We start with a nanobody already docked on its target, the Rho termination factor N-terminal domain-containing protein from Paenibacillus, or perhaps just one domain of it. Rho itself is a bacterial protein that ends transcription. The structures here are computed, not measured, and so are the binding effects: plausible, but only predictions. Residues are numbered sequentially along each chain shown, not by an antibody scheme.

Target sequence: MKVTLTNSAKYGGEFHIKGQEIEVEPKHVPGLIADKVISPDTEVPEEPVETDVNKMNLAQLKDYAEQNSIDLAGATKKEDVLAAIVKAGEGNGTEPQGNAADQA

Starting nanobody sequence: QVKLQESGGGLVQPGESLTLSCAVSVRPFYNYDLGWYRQAPGKQREMVASITSGGRIDYLDSVKGRFTVSRDNTKNTVKLQMNSLKPEDTAIYYCNAELPRPYYTVVYWGQGTQVTVSS

Modelled complex:
């Protein structure tokens, strides 16, 4: 997205000056506002819902497993939770038959 | 407000020395990487010397052994000692303060001080 600088900054490896319009990643906008590099009136884009499980954080992975009734088998670390989700998906597109009564 | 104020520029003869000083009002000062850049007419601004918050020092190759950067975290100053000055060192010298972030760096510049080494 395009934003106008209210303070000089280095972005994308290049110096930019106050008043310059630059292209920024939407996810960087909250930090740029907080550091007063761009106007506080800049509209903060809502983060898209992440659908690629390999890019999800631990909280997102647990939410995904719960919504899809995937048994984590006591996994608590990100890589273990991800592995359980991936393993459940190998079941040829059929929803895994988890025992919901065993879940907290 | 962040303010950077350079001093110590002037006109000198080849082989002479100058000391540039910059008073820096960033808070907290110790978090900032500091440096000196220069820009000759018709040229891009180039890094001359830098000193990070952790104390790492880097120099432009053409000034190594002649220039020394230092910082004083109690006086909130950064200095550039310039020895054995050459006509090629003629430029506007800018104080720089940088606050690195994971995806960008907040940058503050001084107004610049002229250094002229007569040919």
């Amino acid at each position: 997205m395009k934003v106008t600088l209210t303070n000089s900054a280095k972005y994308g490896g290049e110096f930019h000056i106050k008043g310059q319009e630059i292209e920024v990643e939407p996810k960087h906008v909250p930090g740029l506002i907080a550091d007063k590099v761009i106007s506080p009136d800049t509209e903060v884009p809502e983060e898209p819902v992440e659908t690629d499980v390999n890019k999800m954080n631990l909280a997102q992975l647990k939410d995904y497993a719960e919504q899809n009734s995937i048994d984590l088998a006591g996994a608590t670390k990100k890589e273990d939770v991800l592995a359980a989700i991936v393993k459940a998906g190998e079941g040829n597109g059929t929803e895994p038959q988890g025992n919901a009564a065993d879940q907290a | 407000q962040v303010k950077l104020q350079e001093s110590g520029g002037g006109l000198v003869q080849p082989g002479e020395s100058l000391t540039l000083s910059c008073a820096v009002s960033v808070r907290p000062f110790y978090n900032y990487d500091l440096g000196w850049y220069r820009q000759a007419p018709g040229k891009q601004r180039e890094m001359v010397a830098s000193i990070t918050s952790g104390g790492r020092i880097d120099y432009l190759d053409s000034v190594k052994g002649r220039f020394t950067v230092s910082r004083d975290n109690t006086k909130n100053t950064v200095k550039l000692q310039m020895n054995s000055l050459k006509p090629e060192d003629t430029a506007i010298y800018y104080c720089n303060a940088e606050l690195p972030r994971p995806y960008y760096t907040v940058v503050y510049w001084g107004q610049g001080t002229q250094v002229t080494v007569s040919s």

The nanobody leans mainly on its third loop, CDR3. Tyr104 sits among the target's Tyr11, Gly31, Leu32 and Asp35, while Tyr103 covers the target's His28. Along the other side, Thr105 and Val107 pair backbone to backbone with the target's Lys10 and Ser8, strand against strand. Val106 faces the target's Asp35 and Val37, and Tyr108 meets its Asn7. Two charged pairs frame the loop: Glu98 with the target's Lys10, and Arg101 with its Asp35. Framework residues Tyr37 and Trp109 press on the target's Phe15.

Each round below changes the running best, the design that later rounds build on until something beats it.

## Round 1: Val106Ile

Problem: Val106, in CDR3, rests against the target's Asp35 and Val37. What does one extra carbon do here?

Solution: The replacement is predicted to be harmless, with no real change in affinity, and the running best stays as it is. Ile106 still lies against Asp35 but no longer against Val37, while Glu98 picks up a contact with the target's Phe15. Both side chains are branched and greasy, which probably explains why so little changes.

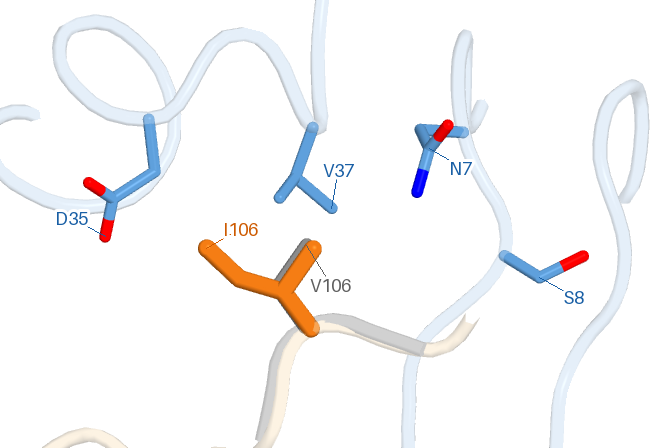
Close-up of Val106Ile with target residues Asn7, Ser8, Asp35 and Val37; the old side chain is gray, the new one orange and the target blue. Throughout, dashed lines are the polar contacts of just the one model drawn; only those that persist from model to model count as bonds in the text.

## Round 2: Tyr104Asn

Problem: Tyr104 packs among the target's Tyr11, Gly31, Leu32 and Asp35. Its side chain also hydrogen-bonds to Asp35 and to the backbones of Gly31 and Leu32. Can a small, polar asparagine hold this place?

Solution: Predicted affinity decreases sharply, and the replacement is dropped. The model no longer places the binder with confidence, so there are no new contacts to read. A likely reason is that asparagine has no aromatic ring to cover the surface tyrosine covered.

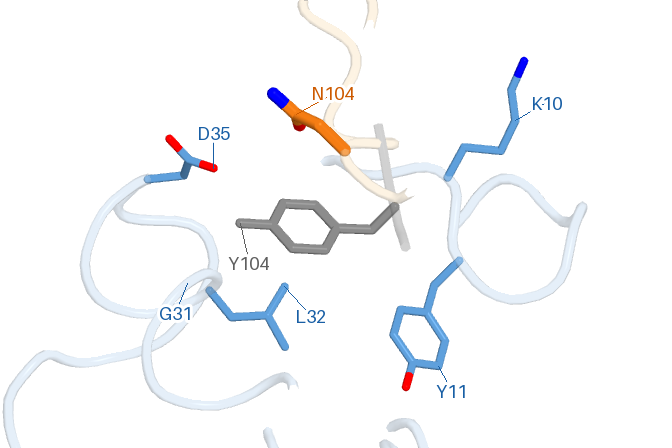
Close-up of Tyr104Asn laid onto the earlier design's pose, with target residues Lys10, Tyr11, Gly31, Leu32 and Asp35.

## Round 3: Tyr104Trp

Problem: The same tyrosine is now exchanged for a larger aromatic. Is the extra ring worth the risk to those hydrogen bonds?

Solution: The replacement is predicted to be helpful, a plain gain, and Trp104 joins the running best. It stays packed on the target's Tyr11, Gly31 and Leu32, reaches His28 as well, and keeps a hydrogen bond to Asp35. The bonds to the Gly31 and Leu32 backbones disappear. The broader aromatic surface seems to repay their loss.

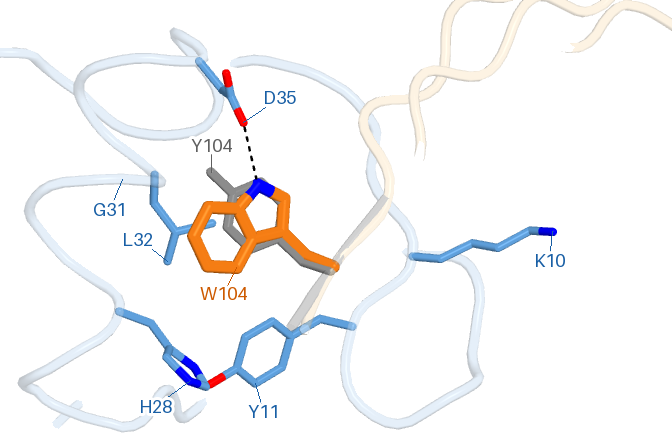
Close-up of Tyr104Trp with target residues Lys10, Tyr11, His28, Gly31, Leu32 and Asp35.

## Round 4: Val107Thr

Problem: Val107 pairs with the target's Ser8 through its backbone, which also hydrogen-bonds to Asn7. Its side chain lies on Ser8, Ala9 and Phe15. Threonine is similar in size but carries a hydroxyl. Does that help at a strand edge?

Solution: Here we see a predicted loss, so valine stays. Thr107's side chain does form new hydrogen bonds, to the backbones of Ser8 and Ala9, and the pairing with Ser8 survives. The backbone bond to Asn7, however, is gone. Perhaps that loss outweighs what the hydroxyl brings.

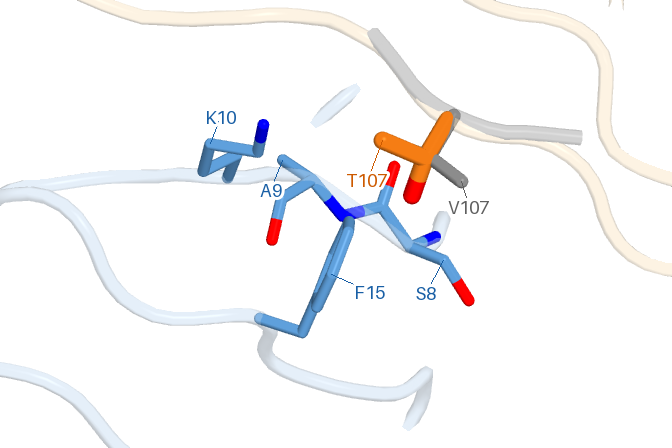
Close-up of Val107Thr with target residues Ser8, Ala9, Lys10 and Phe15.

## Round 5: Tyr103Ser, Val106Phe, Val107Trp and Tyr108Val

Problem: Four neighbors in CDR3 change together. Tyr103 covers the target's His28, Val106 touches Asp35 and Val37, Val107 runs beside Ser8, and Tyr108 rests on Asn7. Can the loop swap small for large, and large for small, at once?

Solution: The set is predicted to be harmful, by a wide margin, and none of it is kept. No trustworthy placement of the binder emerges. Bulky rings at 106 and 107 may not fit where valines sat, but the round cannot say which replacement does the damage.

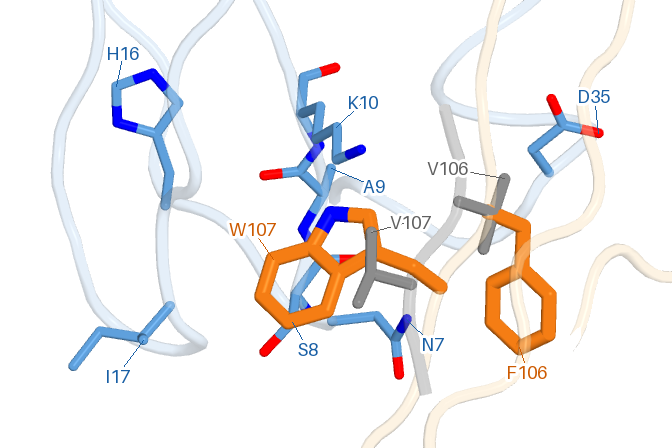
Close-up of Val107Trp and Val106Phe laid onto the earlier design's pose, with target residues Asn7, Ser8, Ala9, Lys10, His16, Ile17 and Asp35.

## Round 6: Tyr108Trp

Problem: Tyr108, near the end of CDR3, lies against the target's Asn7 without hydrogen-bonding to it. What might tryptophan do instead?

Solution: Predicted affinity increases, and Trp108 enters the running best alongside Trp104. The new side chain stays against Asn7 and also hydrogen-bonds to it. Nearby, Thr105 loses its side contact with the target's Lys10. The added polar contact, from a ring that still covers Asn7, is a reasonable explanation.

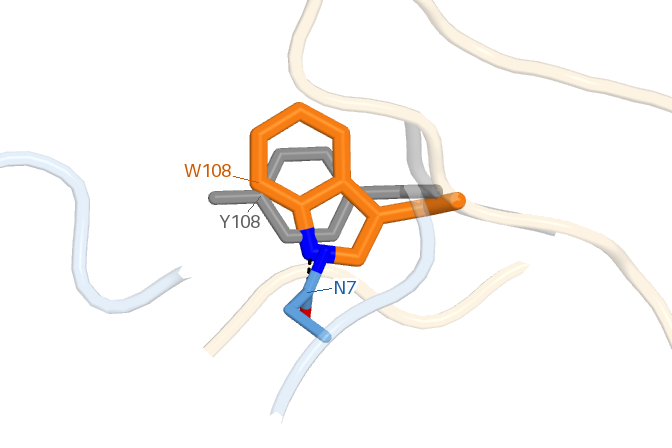
Close-up of Tyr108Trp with target residue Asn7.

## Round 7: Glu98Ser, Tyr103Asn, Val106Ile and Val107Thr

Problem: Two replacements seen earlier return with two new ones. In the running best, Glu98 only grazes the target's Lys10 and Phe15, Tyr103 covers His28, Val106 touches Asp35 and Val37, and Val107 pairs with Ser8. Does the new background, with Trp108 in place, change the answer?

Solution: Together they bring a predicted gain, and all four are carried forward. Ser98 has no lasting contact with the target. Asn103 still covers His28, and Ile106 keeps both of valine's neighbors. Thr107 now holds the backbone bond to Asn7 as well as its side-chain bonds to the backbones of Ser8 and Ala9. Keeping both sets may be what helps, but no single replacement can claim the credit.

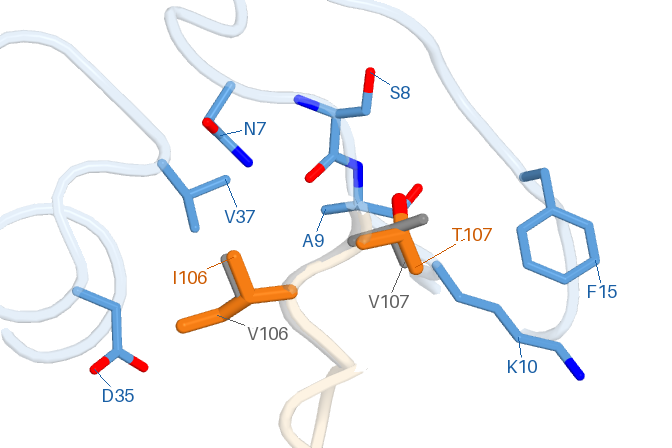
Close-up of Val107Thr and Val106Ile with target residues Asn7, Ser8, Ala9, Lys10, Phe15, Asp35 and Val37.

## Round 8: Arg101Gly, Trp104Phe, Thr105Ser and Ile106Leu

Problem: Arg101 forms a salt bridge with the target's Asp35, and Trp104 hydrogen-bonds to the same residue while packing on Tyr11, His28, Gly31 and Leu32. Thr105 pairs with Lys10, and Ile106 sits by Asp35 and Val37. How does the loop fare with all four altered?

Solution: A large predicted loss follows, and the running best is unchanged. The binder again has no reliable placement. Glycine cannot offer the positive charge that faces Asp35, and phenylalanine cannot hydrogen-bond to it through its side chain. Either could contribute, but the four are not separated.

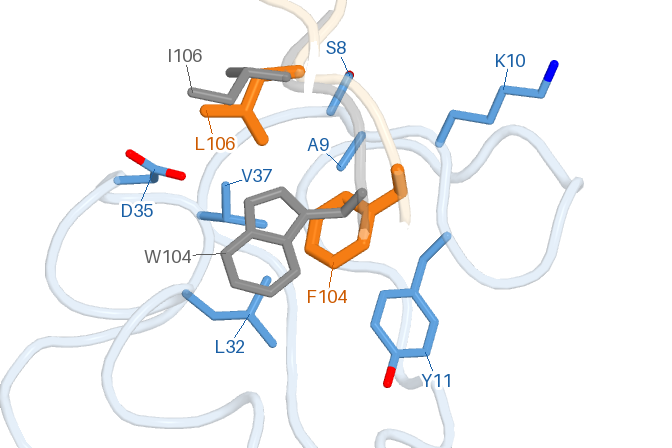
Close-up of Trp104Phe and Ile106Leu laid onto the earlier design's pose, with target residues Ser8, Ala9, Lys10, Tyr11, Leu32, Asp35 and Val37.

## Round 9: Pro28Phe, Trp104Tyr, Thr107Val and Trp108Tyr

Problem: Three CDR3 positions go back to their starting residues, while Pro28, in CDR1 and away from the target, becomes phenylalanine. Trp104 packs on the target's Tyr11, His28, Gly31 and Leu32, Thr107 bonds along Asn7, Ser8 and Ala9, and Trp108 hydrogen-bonds to Asn7. Are the older residues just as good now?

Solution: Predicted affinity decreases greatly, and the set is rejected. Tyr104 recovers its bonds to the Gly31 and Leu32 backbones but gives up His28. Val107 lacks threonine's side-chain bonds, and Tyr108 touches Asn7 without bonding to it. Phe28 reaches nothing. The lost aromatic surface and polar contacts may matter jointly; their shares are unknown.

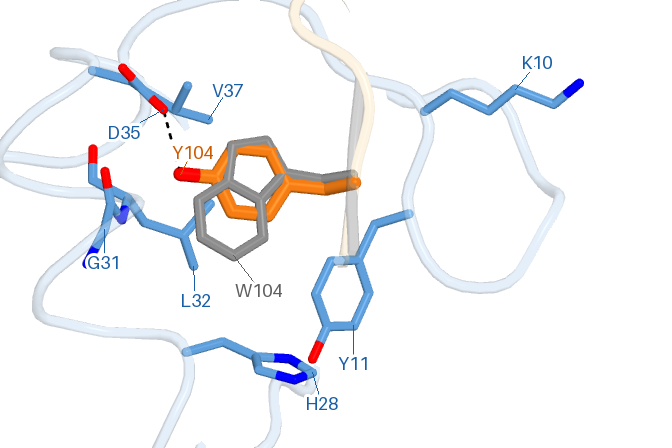
Close-up of Trp104Tyr with target residues Lys10, Tyr11, His28, Gly31, Leu32, Asp35 and Val37.

## Round 10: Pro28Phe

Problem: Now Pro28 changes alone. It has no steady contact with the target. Can a large aromatic in CDR1 find one?

Solution: It is predicted to be harmless, leaving affinity about level, so proline remains. Phe28 makes no steady contact either, which fits the lack of effect. This also suggests that round 9's loss stems mainly from its CDR3 replacements.

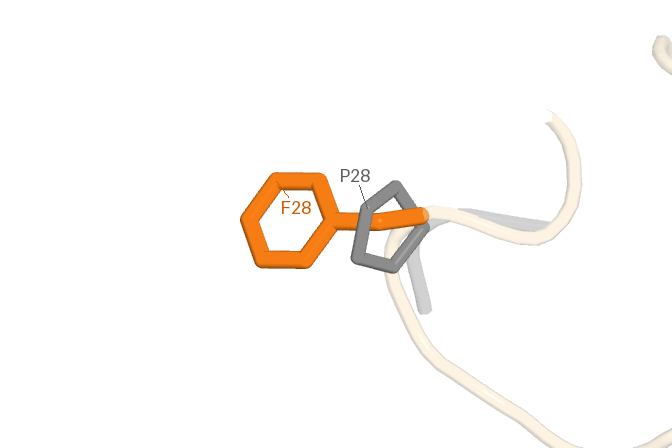
Close-up of Pro28Phe, with no target residue close enough to be drawn.

## Round 11: Thr107Asn

Problem: Thr107's side chain hydrogen-bonds to the backbones of the target's Ser8 and Ala9 and packs on Ala9 and Phe15. Asparagine is polar too. Is polarity enough?

Solution: The answer is a predicted loss, and threonine stays. Asn107 preserves the backbone bonds to Asn7 and Ser8 and still touches Phe15, but its side chain makes neither of threonine's hydrogen bonds, and contact with Ala9 is lost. Those missing contacts are the likely cause.

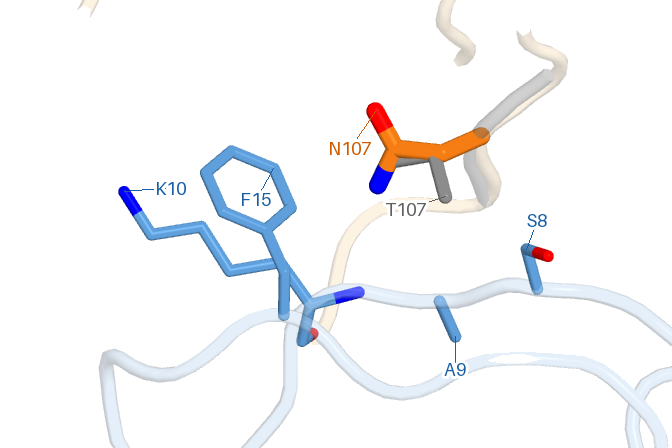
Close-up of Thr107Asn with target residues Ser8, Ala9, Lys10 and Phe15.

## Round 12: Leu99Arg, Ile106Val, Thr107Phe and Trp108Tyr

Problem: Leu99 has no steady contact with the target. Ile106 lies by Asp35 and Val37, Thr107 bonds along Asn7, Ser8 and Ala9, and Trp108 bonds to Asn7. What happens when a charge, a smaller aliphatic and two different aromatics arrive together?

Solution: The combination is predicted to be very harmful and goes no further. Arg99 finds no partner, and Val106 keeps isoleucine's neighbors. Phe107 gains greasy contact but loses the bonds to Asn7 and Ala9, keeping only its backbone pairing with Ser8. Tyr108 bonds to the Asp35 backbone, and Asn103 to His28. Meanwhile, Tyr37 and Trp109 come away from Phe15. Phenylalanine's inability to replace threonine's side-chain bonds may contribute, though the blame cannot be divided.

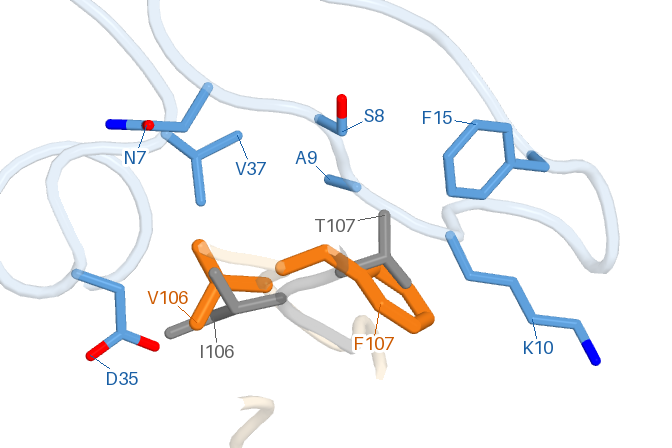
Close-up of Thr107Phe and Ile106Val with target residues Asn7, Ser8, Ala9, Lys10, Phe15, Asp35 and Val37.

## Round 13: Asn103Gly

Problem: Asn103 covers the target's His28. Does this spot need a side chain at all?

Solution: Predicted affinity decreases, so asparagine is retained. Gly103 makes only glancing contact with His28 and Tyr11. With no side chain, it has little to lay over the histidine, which probably accounts for the loss.

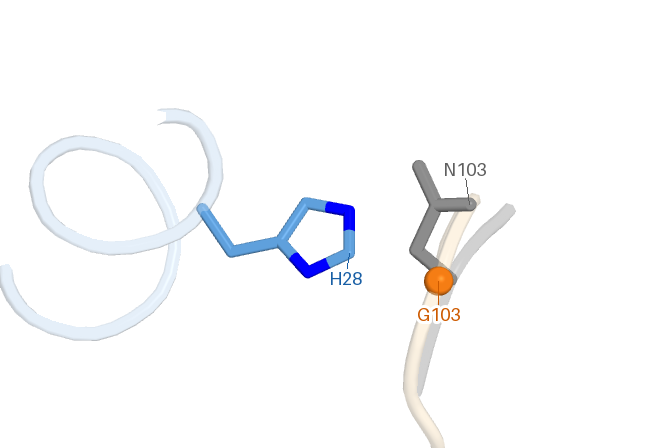
Close-up of Asn103Gly with target residue His28.

## Round 14: Trp108Pro

Problem: Trp108 hydrogen-bonds to the target's Asn7. Could a compact, rigid proline serve at this end of the loop?

Solution: It is predicted to be severely harmful, and the running best keeps its tryptophan. The model gives no dependable placement. Proline's side chain cannot hydrogen-bond to Asn7, a plausible part of the problem.

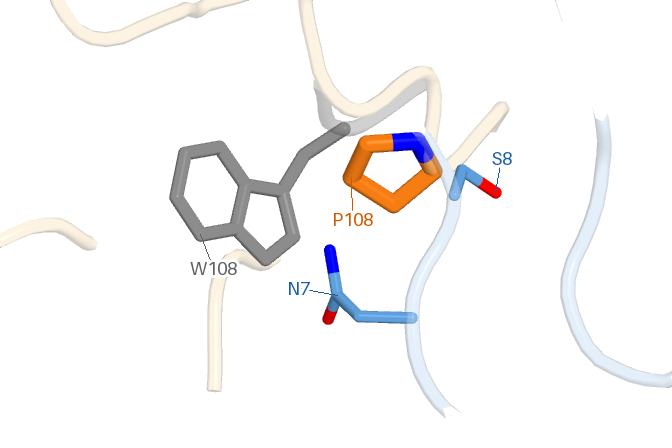
Close-up of Trp108Pro laid onto the earlier design's pose, with target residues Asn7 and Ser8.

## Round 15: Ile106Thr

Problem: Ile106 rests against the target's Asp35 and Val37. Threonine is also branched, but smaller and more polar. Will it do?

Solution: No: a large predicted loss, and isoleucine stays. Thr106 still touches Val37 but leaves Asp35, and a new hydrogen bond from Asn103 to His28 does not make up for it. The likely reason is the loss of greasy surface.

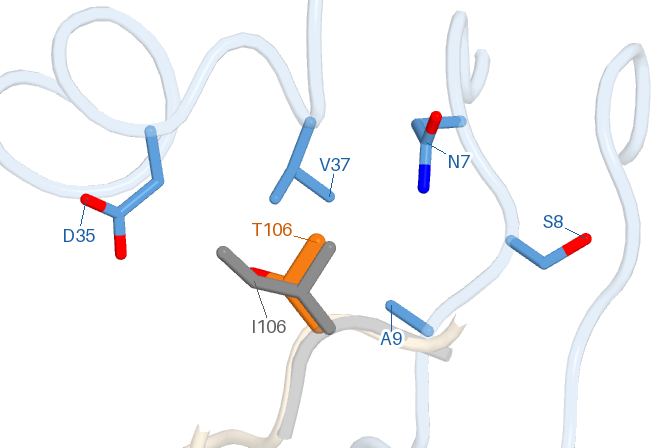
Close-up of Ile106Thr with target residues Asn7, Ser8, Ala9, Asp35 and Val37.

## Round 16: Thr105Ile

Problem: Thr105 pairs with the target's Lys10 through its backbone. Does the identity of its side chain matter?

Solution: Predicted affinity barely moves, and threonine stays. Ile105 keeps the backbone pairing and adds side-chain contact with Lys10. The preserved pairing may explain the steadiness; why the extra contact brings no gain is unclear.

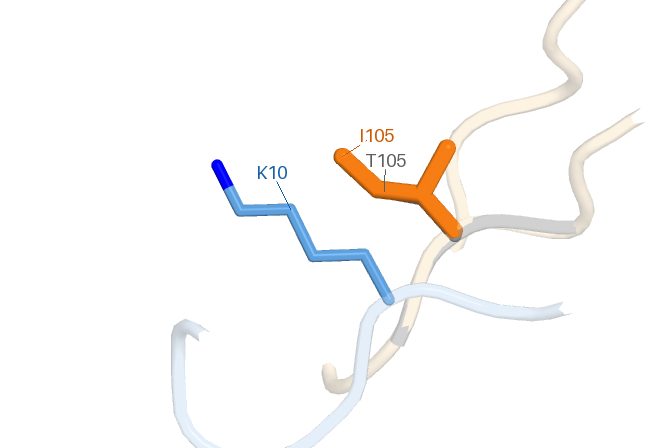
Close-up of Thr105Ile with target residue Lys10.

## The final design

The overall best is the design from round 7, which carries Glu98Ser, Tyr103Asn, Tyr104Trp, Val106Ile, Val107Thr and Tyr108Trp. Against the start, it shows a large predicted gain, with a confidently modelled interface.

Final nanobody sequence: QVKLQESGGGLVQPGESLTLSCAVSVRPFYNYDLGWYRQAPGKQREMVASITSGGRIDYLDSVKGRFTVSRDNTKNTVKLQMNSLKPEDTAIYYCNASLPRPNWTITWWGQGTQVTVSS

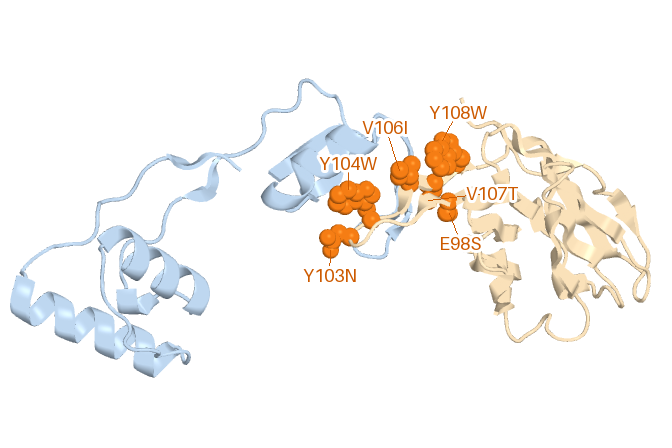
The whole final complex, with the target pale blue, the binder pale orange and the side chains that differ from the start shown as orange spheres.

## What this target wants from a binder

The predictions favor a CDR3 that pairs with the target's strand around Ser8 and Lys10 while large side chains reach its helices. Position 104 wants a broad aromatic that can also hydrogen-bond to Asp35: tryptophan beats tyrosine, and asparagine fails. Position 108 favors tryptophan, bonded to Asn7; proline is to be avoided.

Position 106 wants a branched, greasy side chain. Valine and isoleucine look nearly equal, while threonine costs a lot. Position 107 depends on its surroundings: threonine loses to valine in the early background, yet belongs to the best design, where asparagine is worse. It seems to work when its side-chain bonds come with the backbone bond to Asn7. Position 103 needs a side chain over His28, as glycine is worse than asparagine, but tyrosine and asparagine are never compared alone.

Arg101, facing Asp35, looks worth keeping, though it is only tested within a group. Position 105 tolerates isoleucine, and position 28 lies out of reach. Above all, be wary of changing several contact residues at once: most such sets are predicted to do great harm, and even the successful one hides which replacement helps.